The target is a transcription factor from Gammaproteobacteria, one of the ArsR/SmtB family of DNA-binding regulators best known for sensing metals. The site in question combines a helical surface with neighboring loops and a little beta strand, and it mixes hydrophobic side chains with charged ones.

Target sequence: MSKQESLEQGLAQVAAAIADGSRARMLCALMDGRAWTATELSLVAEVSASTASSHLARLQRQGLTACVRQGKHRYYRIASHEVALVVEQLMGLVDMGTGVLRSKTPERLRFARSCYDHLAGELG

The starting design is a helical minibinder of 82 residues: PLSLEEILNDPRLRRAAEEGGEEGEFAVASMQRAARAAVAWLNERVIRRVVRHFGRELGFSEERQEEFIEAFREAIERERRR

Predicted complex (target, then binder):
């Protein structure tokens, strides 16, 4: 398999991981820059706990989220600053395409980026 | 009308955290985090799910759960009018 074909397949796999309404909701929730439990993510994405676990495993396999343990609890976060930038740009494309901008949408995107830097310190 | 922070710091939540030990403290913190996000998103469906899930875990009556749901919905309405 050529390098170009591997990149194309990788891009398709990453896009497929995002191309689900519930997984997109989880990524949007994680953009606040804090680490979340699977239970919290299941509630905000409006899915069952088992569905949330399956979605988080898929996102993690694609390097979009990371799982960290603090005490006896497992938390999920956006995997890296680079992933947060990608999600932010996808949100920006949706925002421009709809022509509808919620009064707090740009603030939320900026908030998530800022809190990502603090997340590393809080979990560390 | 109660601000979001006043709702999140309700004495009944503080008492539940104190009486429930580590599990109670964790559940209250999770409820607060998820509710804060739902209010920021103006999402009443998620508020209801969050309050019902953690309210049952914390032993809140259905009446108490509805009180919290309504308080958060009012906070969402105030945010919409800005």
């Amino acid at each position: 398999m050529s390098k170009q074909e591997s990149l194309e397949q990788g891009l398709a796999q990453v896009a497929a991981a995002i191309a689900d309404g519930s997984r997109a909701r989880m990524l949007c929730a994680l953009m606040d820059g804090r680490a979340w439990t699977a239970t919290e993510l299941s509630l905000v994405a409006e899915v069952s706990a088992s569905t949330a676990s399956s979605h988080l495993a898929r996102l993690q396999r694609q390097g979009l989220t990371a799982c960290v343990r603090q005490g006896k609890h497992r938390y999920y976060r956006i995997a890296s600053h680079e992933v947060a930038l990608v999600v932010e740009q996808l949100m920006g494309l949706v925002d421009m395409g709809t022509g509808v901008l919620r009064s707090k949408t740009p603030e939320r995107l900026r908030f998530a980026r800022s809190c990502y830097d603090h997340l590393a310190g809080e979990l560390g | 009308p109660l601000s979001l922070e006043e709702i999140l710091n309700d004495p009944r939540l503080r008492r539940a955290a104190e009486e429930g030990g580590e599990e109670g403290e964790f559940a209250v913190a999770s409820m607060q985090r998820a509710a804060r996000a739902a209010v920021a998103w103006l999402n009443e469906r998620v508020i209801r799910r969050v309050v019902r899930h953690f309210g049952r875990e914390l032993g809140f009556s259905e009446e108490r759960q509805e009180e919290f749901i309504e308080a958060f919905r009012e906070a969402i309405e105030r945010e919409r009018r800005r």

The binder meets the site with its third and fourth helices. Helix 3 runs past the target's H73, T37, E40 and W36 toward A29 and V44, while helix 4 lies along the target's T39, L43, V44 and E46. Each trial mutates the best design so far, called the incumbent, and is compared with it. All structures and binding changes here are computational predictions, not measurements.

## Trial 1: R33I/R49K

The double mutation R33I/R49K is predicted to be harmful. On binder helix 3, R33 rests against the target's W36 and forms a salt bridge with its E40. Isoleucine keeps the tryptophan contact but has no charge to offer. On helix 4, lysine at 49 gains a salt bridge to target E46 while giving up the arginine's hydrogen bond to the backbone of target V47. The binder also shifts, bringing its W41 against target R25. Either lost polar interaction could account for the setback, and the starting design remains the incumbent.

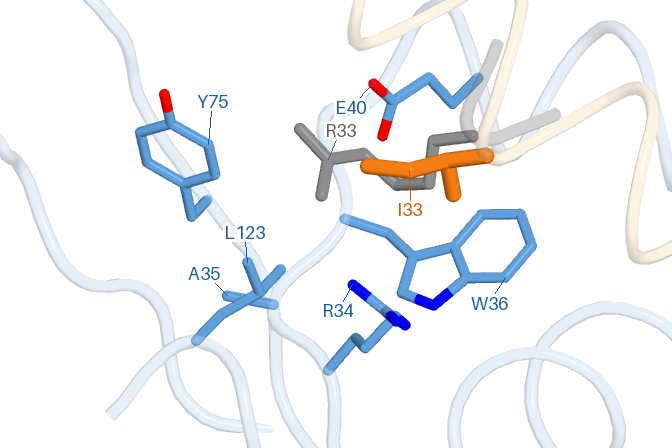
R33I near target W36 and E40, with the old side chain in gray, the new one in orange and target residues in blue. Throughout, dashed lines are the polar contacts of just the one model drawn; the discussion ignores those that don't recur across predictions.

## Trial 2: A37V

With A37V, the modelled interaction stays about the same. Alanine and valine at this helix 3 position both touch the target's W36. The binder settles differently, so that its W41 reaches target R25 and C28, but the added packing brings no clear benefit and the incumbent stands.

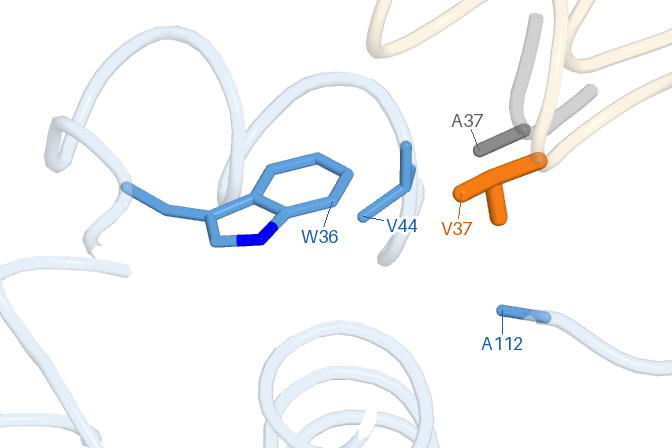
A37V with the target's W36, V44 and A112.

## Trial 3: R78E

R78E is predicted to be harmless, though no improvement. Position 78 is on binder helix 5, where neither side chain keeps in touch with the target, which probably explains why a full charge reversal matters so little. The pose moves and binder R33 adds packing against target E40. The mutation is not kept.

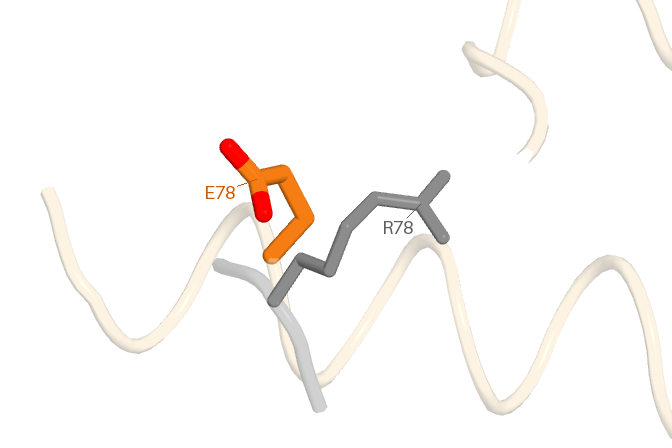
R78E on the binder, with no target residue near enough to draw.

## Trial 4: F26L

F26L is computed to be neutral. The phenylalanine on helix 3 lies against the target's T37 and H73, whereas the smaller leucine reaches only H73. As the binder repositions, its R33 picks up packing with target E40 and its W41 with target R25, and its R45 moves away from the like charge of R25. These adjustments may offset the lost contact, or that contact may matter little. The incumbent keeps F26.

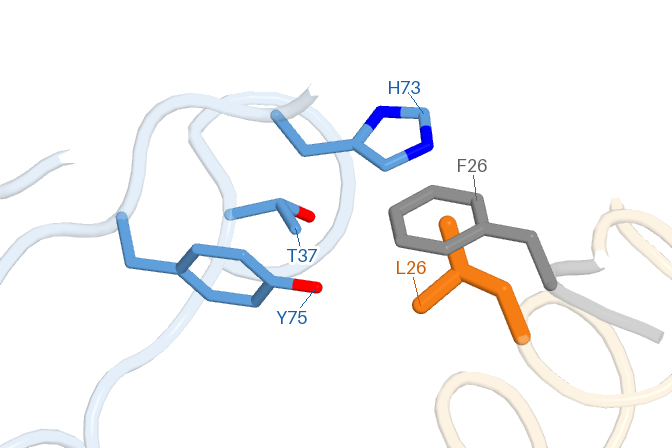
F26L beside target T37, H73 and Y75.

## Trial 5: W41R/H53T

The W41R/H53T variant is expected to be a much weaker binder. At the end of helix 3, W41 covers the target's hydrophobic A29 and V44. Arginine only grazes this patch and brings a positive charge toward target R25. On helix 4, H53 touches target T39 and L43, and the shorter threonine holds on to L43 alone.

The binder shifts as well. Its N43 gains a hydrogen bond to target E46, but its R45 and V46 lose packing against target E46 and V44, respectively. Poorer hydrophobic coverage is a likely cause of the drop, though the blame cannot be divided between the mutations. Both are discarded.

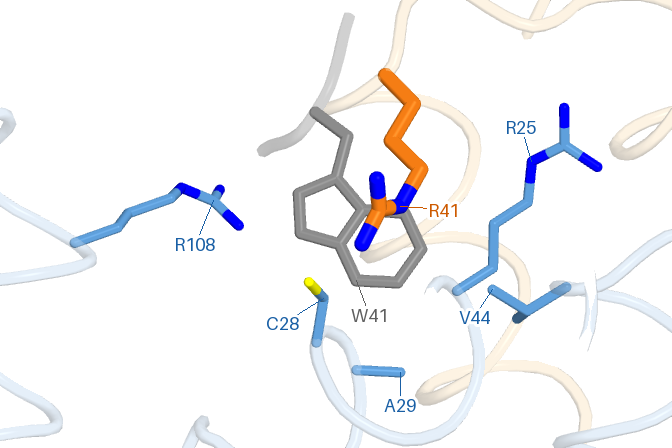
W41R among target R25, C28, A29 and V44.

## Trial 6: A34V

The modelled interaction gets stronger with A34V. The original alanine, in the middle of the binding face of helix 3, only brushes the target's W36 and V44. Valine is large enough to rest against target E40, the residue that binder S30 and R33 already engage. Glutamate has a nonpolar stretch below its charged tip, so a small hydrophobic neighbor can suit it, and the valine plausibly fills space that alanine leaves open. The A34V design becomes the incumbent.

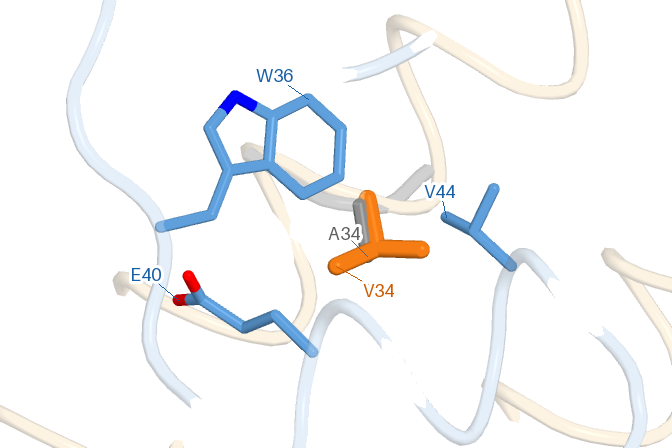
A34V with target W36, E40 and V44.

## Trial 7: L42F

L42F leaves predicted binding essentially unchanged. The residue sits in the loop between binder helices 3 and 4, and neither leucine nor phenylalanine makes a lasting contact with the target, so the larger ring apparently has nothing to add. Elsewhere, the salt bridge from binder E22 to target K72 disappears at no evident cost. L42 stays.

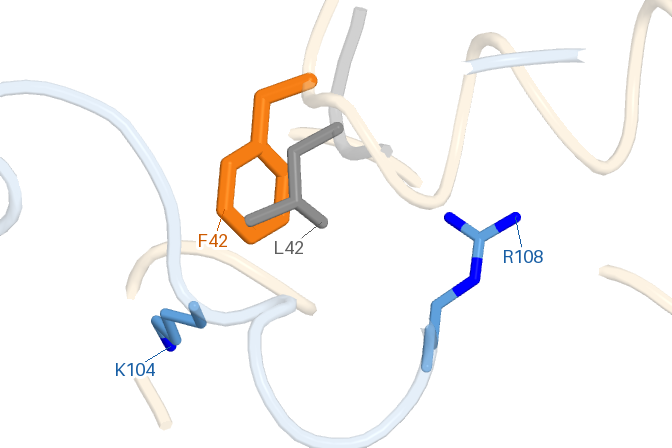
L42F with the target's K104 and R108.

## Trial 8: S30Y/R45H

S30Y/R45H is computed to be strongly unfavorable. In the incumbent, S30 on helix 3 hydrogen-bonds to target E40, and R45 on helix 4 forms a salt bridge with target E46. The variant cannot be placed reliably on the target, so its new contacts are unknown. Tyrosine is much bulkier than serine, and histidine is shorter than arginine and usually uncharged, so either could disturb the interface. Neither is carried forward.

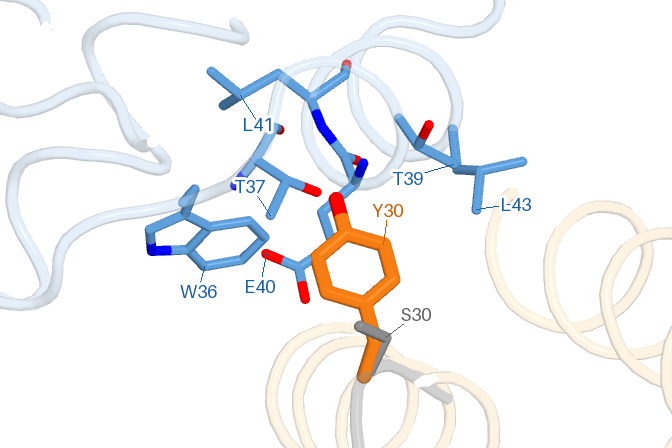
S30Y near target T37, T39 and E40, with the variant laid onto the earlier design's pose.

## Trial 9: N43E/R45D

The N43E/R45D variant is expected to bind about as well as the incumbent. Binder loop residue N43 makes only glancing contact with the target. As glutamate it forms salt bridges with target R25 and R108, although it also sits near the negative E46. Aspartate at binder position 45 trades a salt bridge with that same E46 for a like-charge encounter, and binder W41 gains contact with target F111. The electrostatic gains and losses may roughly cancel, and the pair is set aside.

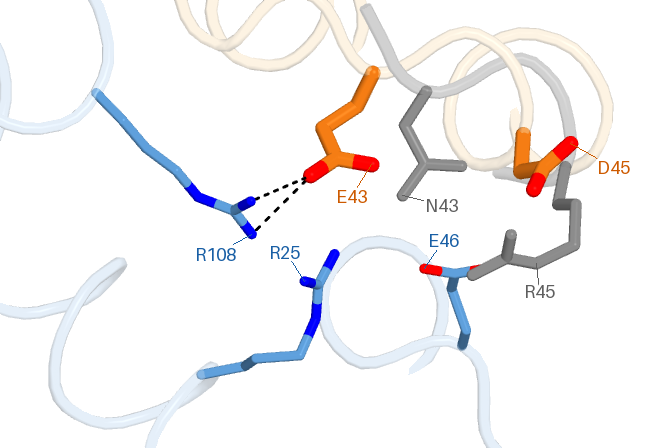
N43E/R45D with target R25, E46 and R108.

## Trial 10: V46R

V46R is predicted to be very harmful. The binder's valine, on helix 4, nestles against target V44 and E46. Arginine keeps those contacts and adds a salt bridge to E46 and a hydrogen bond to the V44 backbone, while binder V34 gains contact with target W36. However, the new positive charge lies close to target R25, and binder R49 loses its hydrogen bond to the backbone of target V47.

The contacts alone do not explain so large a drop. One possibility is that a long, charged side chain is costly to fit between the binder's own R45 and R49. The valine is retained.

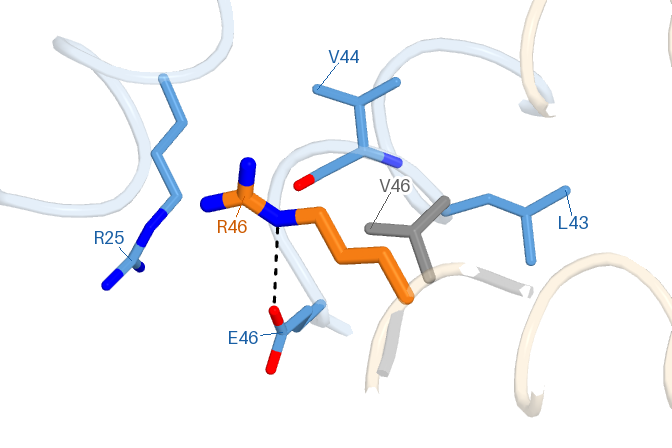
V46R on the binder, with target R25, L43, V44 and E46.

## Trial 11: V34Y/A40W

With V34Y/A40W, the modelled interaction gets far weaker. Both mutations put large aromatic rings on helix 3, one where V34 fits against target E40 and the other where A40 has no stable target contact. No trustworthy pose emerges for the variant. Crowding is a reasonable guess, but it could come from either ring, and the incumbent is unchanged.

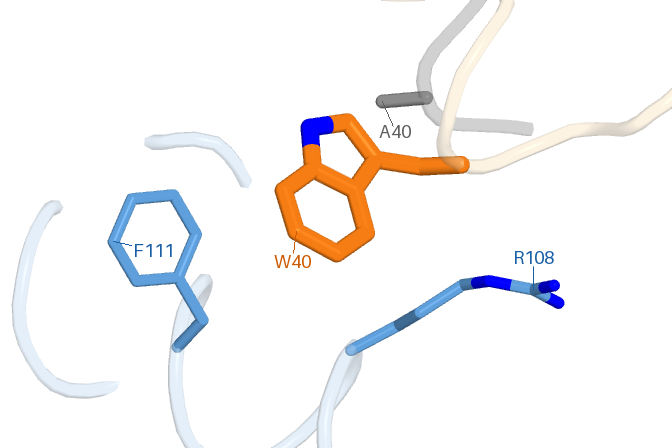
A40W near target R108 and F111, with the variant superimposed on the earlier design's pose.

## Trial 12: S30N

S30N is computed to be unfavorable. Asparagine still touches target E40 from helix 3, but the hydrogen bond that serine makes to it is gone. Both side chains can donate hydrogen bonds, which suggests that geometry is the issue: the short serine places its hydroxyl where the carboxylate can accept it. S30 is kept.

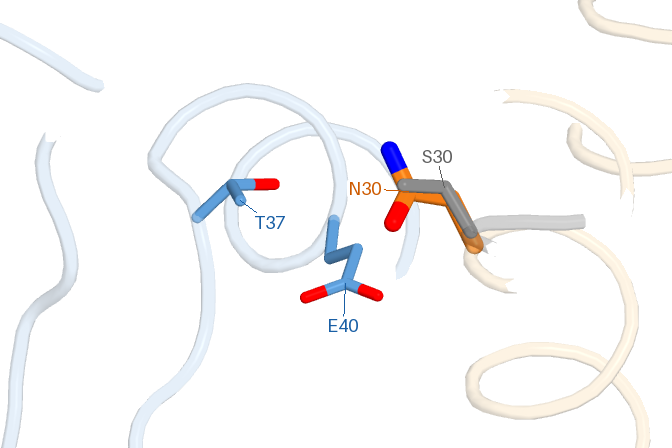
S30N next to target T37 and E40.

## Trial 13: N43E

On its own, N43E is predicted to be harmless but brings no gain. The loop residue goes from skimming target R25 and E46 to forming a salt bridge with the first while facing the like charge of the second. Binder R45 also ceases to sit near target R25. With opposite target charges so close together, an acid here seems to pay about as much as it earns, and the mutation is not adopted.

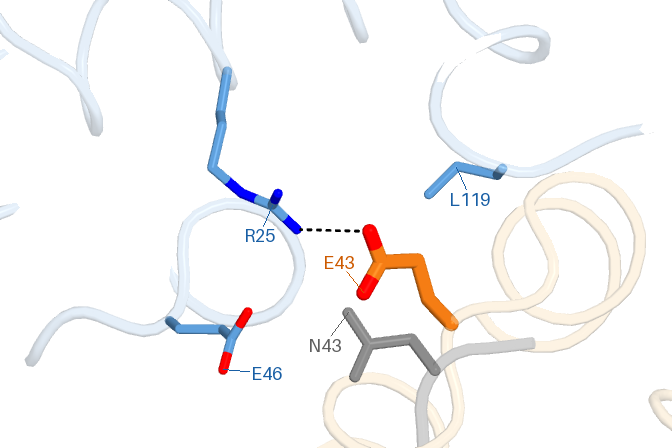
N43E with target R25, E46 and L119.

## Trial 14: F26E/N43D

F26E/N43D is expected to give a weaker binder. Glutamate at binder position 26 touches target H73 and hydrogen-bonds to it, but lacks the phenylalanine's contact with T37. Aspartate in the binder loop pairs with target R25 and lies near E46, much as glutamate does there. Binder W41 gains contact with target C28, while binder R49 loses its backbone hydrogen bond to target V47.

Since F26L and N43E are each tolerated, suspicion falls on placing a charge at position 26, though neither of the present mutations is tested alone. Both are dropped.

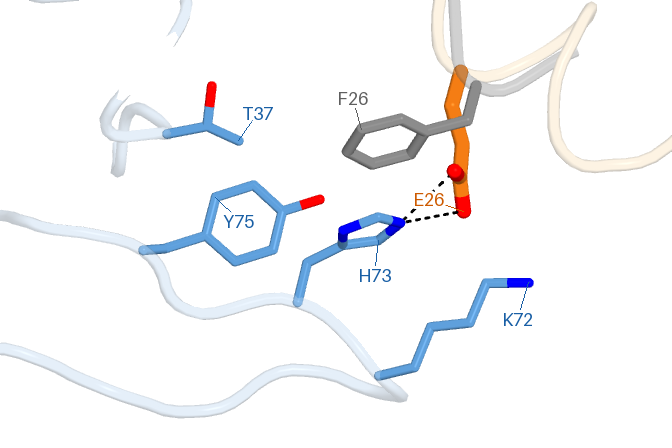
F26E with target T37, K72, H73 and Y75.

## Trial 15: A37V/E74Q

A37V/E74Q is predicted to be helpful. In the incumbent, A37 scarcely reaches the target's W36, and valine closes up against the ring. Position 74, on binder helix 5, has no persistent target contact before or after. Binder W41 adds contact with target C28, and the salt bridge between binder E22 and target K72 is lost.

A37V makes no clear difference in trial 2, but V34 now sits one helical turn away, and the valines may fit the target better as a pair. Removing a negative charge at 74 could also contribute, so the credit remains uncertain. Both mutations join A34V in the new incumbent.

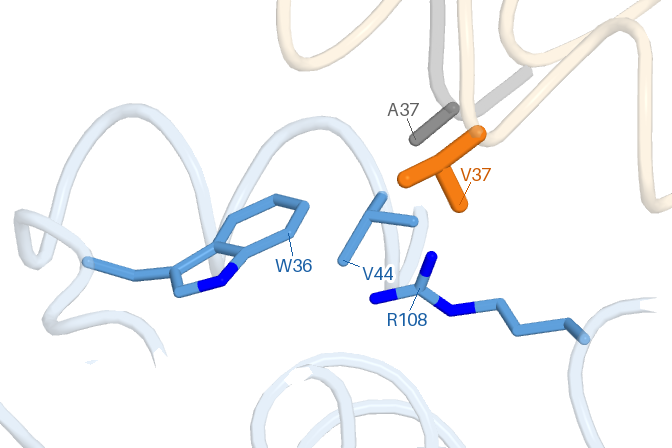
A37V with target W36, V44 and R108.

## Trial 16: E23K

The modelled interaction holds steady with E23K. The binder's glutamate has only marginal contact with target K72, and lysine makes no sustained contact at all. Together with the apparently dispensable E22 salt bridge, this suggests that charge pairing at this edge of the interface counts for little. The incumbent keeps E23.

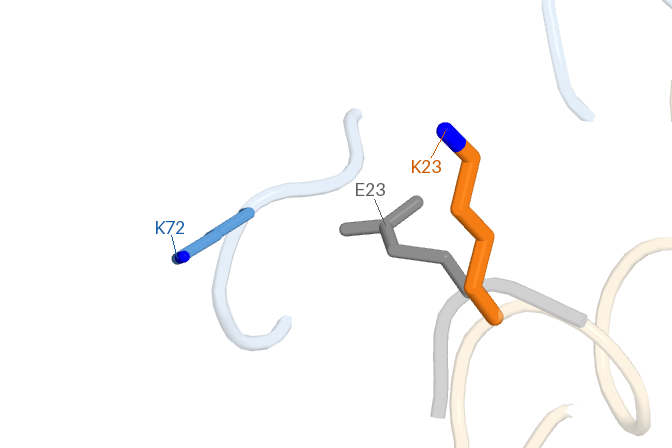
E23K near the target's K72.

## Trial 17: S30Y

S30Y alone is computed to be highly unfavorable. Tyrosine lies against target T37 and E40 and reaches target Y75 with a hydrogen bond. Yet the serine's hydrogen bond to E40 is lost, and binder F26 no longer touches target T37. Asparagine forfeits the same bond, so that is a likely common cause, with tyrosine's bulk perhaps adding to the damage. This mutation could also be enough to explain trial 8. Serine stays.

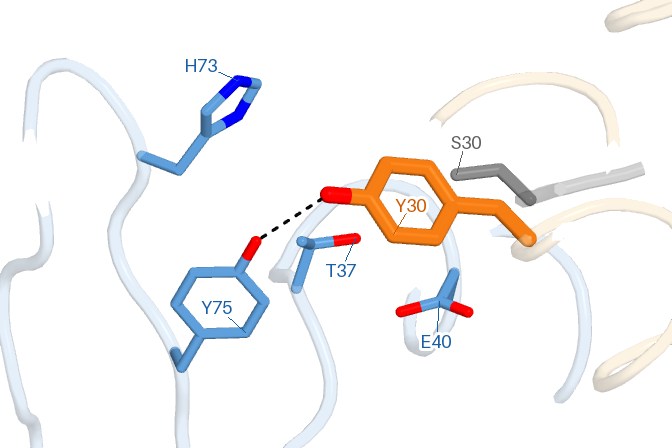
S30Y among target T37, E40, H73 and Y75.

## Trial 18: W41L

The W41L variant is expected to be a weaker binder. The incumbent's tryptophan spans target C28, A29 and V44, whereas leucine leaves that patch and touches target R108. Being hydrophobic is apparently not enough at this end of helix 3, where the breadth of the indole ring seems to matter. The mutation is rejected.

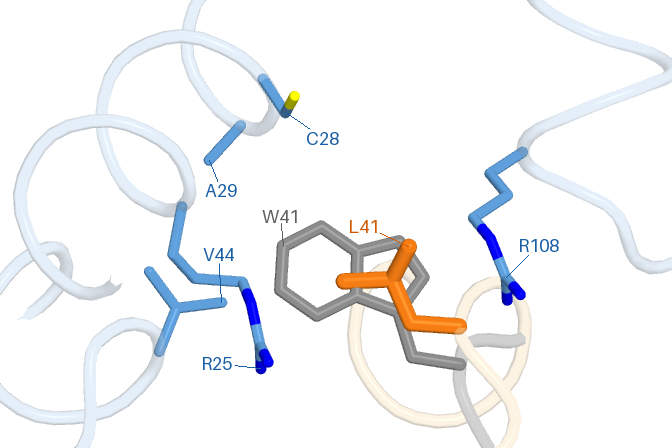
W41L with target C28, A29, V44 and R108.

## Trial 19: W41V

W41V is predicted to be harmful. Valine is smaller still, and it gives up the contacts with target C28, A29 and V44 without finding a steady replacement. Arginine, leucine and valine all fail to cover this patch, which supports the inference that it calls for a large, flat, hydrophobic side chain. W41 remains.

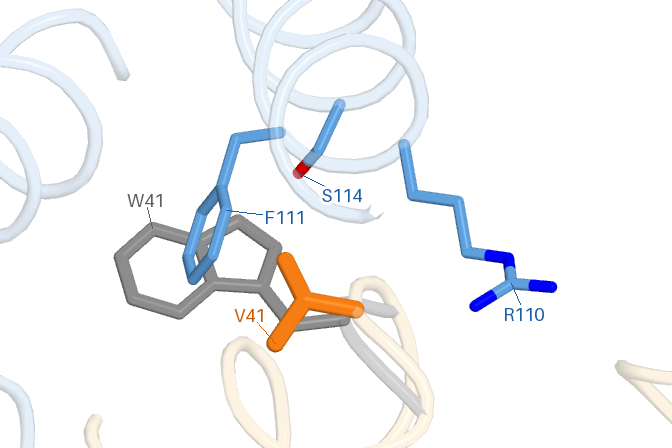
W41V with target R110, F111 and S114, with the old binder laid onto the new pose.

## The resulting design

The best design overall is the incumbent from trial 15, which carries A34V/A37V/E74Q. It is expected to be a far stronger binder than the starting design, and its interface is modelled with confidence.

Final sequence: PLSLEEILNDPRLRRAAEEGGEEGEFAVASMQRVARVAVAWLNERVIRRVVRHFGRELGFSEERQEEFIEAFRQAIERERRR

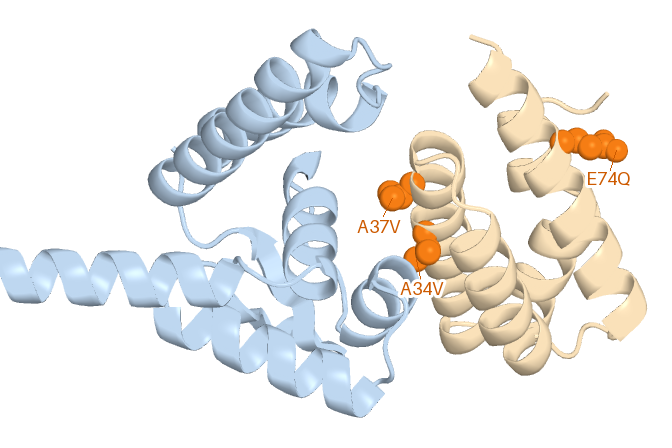
The whole final complex, with the target in pale blue, the binder in pale orange and the side chains changed by A34V/A37V/E74Q as orange spheres.

## What this target wants

The predictions favor a helix that fits closely around the target's W36 and E40. On the binder, that means a small hydrogen-bond donor, serine, at 30, and an arginine at 33 that both lies on the tryptophan and pairs with the glutamate. Compact hydrophobic residues suit 34 and 37, with the evidence for valine clearest at 34. On either side of this core, the models prefer a hydrophobic residue at 26 against target H73, where phenylalanine and leucine both serve, and tryptophan at 41 over target C28, A29 and V44.

On binder helix 4, the favored arrangement has valine at 46 against target V44, with R45 and R49 engaging target E46 and the backbone of V47. Binder H53 and F54 cover target L43, although their individual contributions are untested.

The predictions argue against larger side chains at binder position 30, smaller ones at 41 and arginine at 46. Paired mutations also cast doubt on charges at 26 and 41 and on big aromatic rings at 34 and 40. Charge changes at 23, 43 and 78 make little difference. Across these models, a new salt bridge is no promise of better predicted binding, and the gains come with modest increases in packing that leave the central polar contacts intact.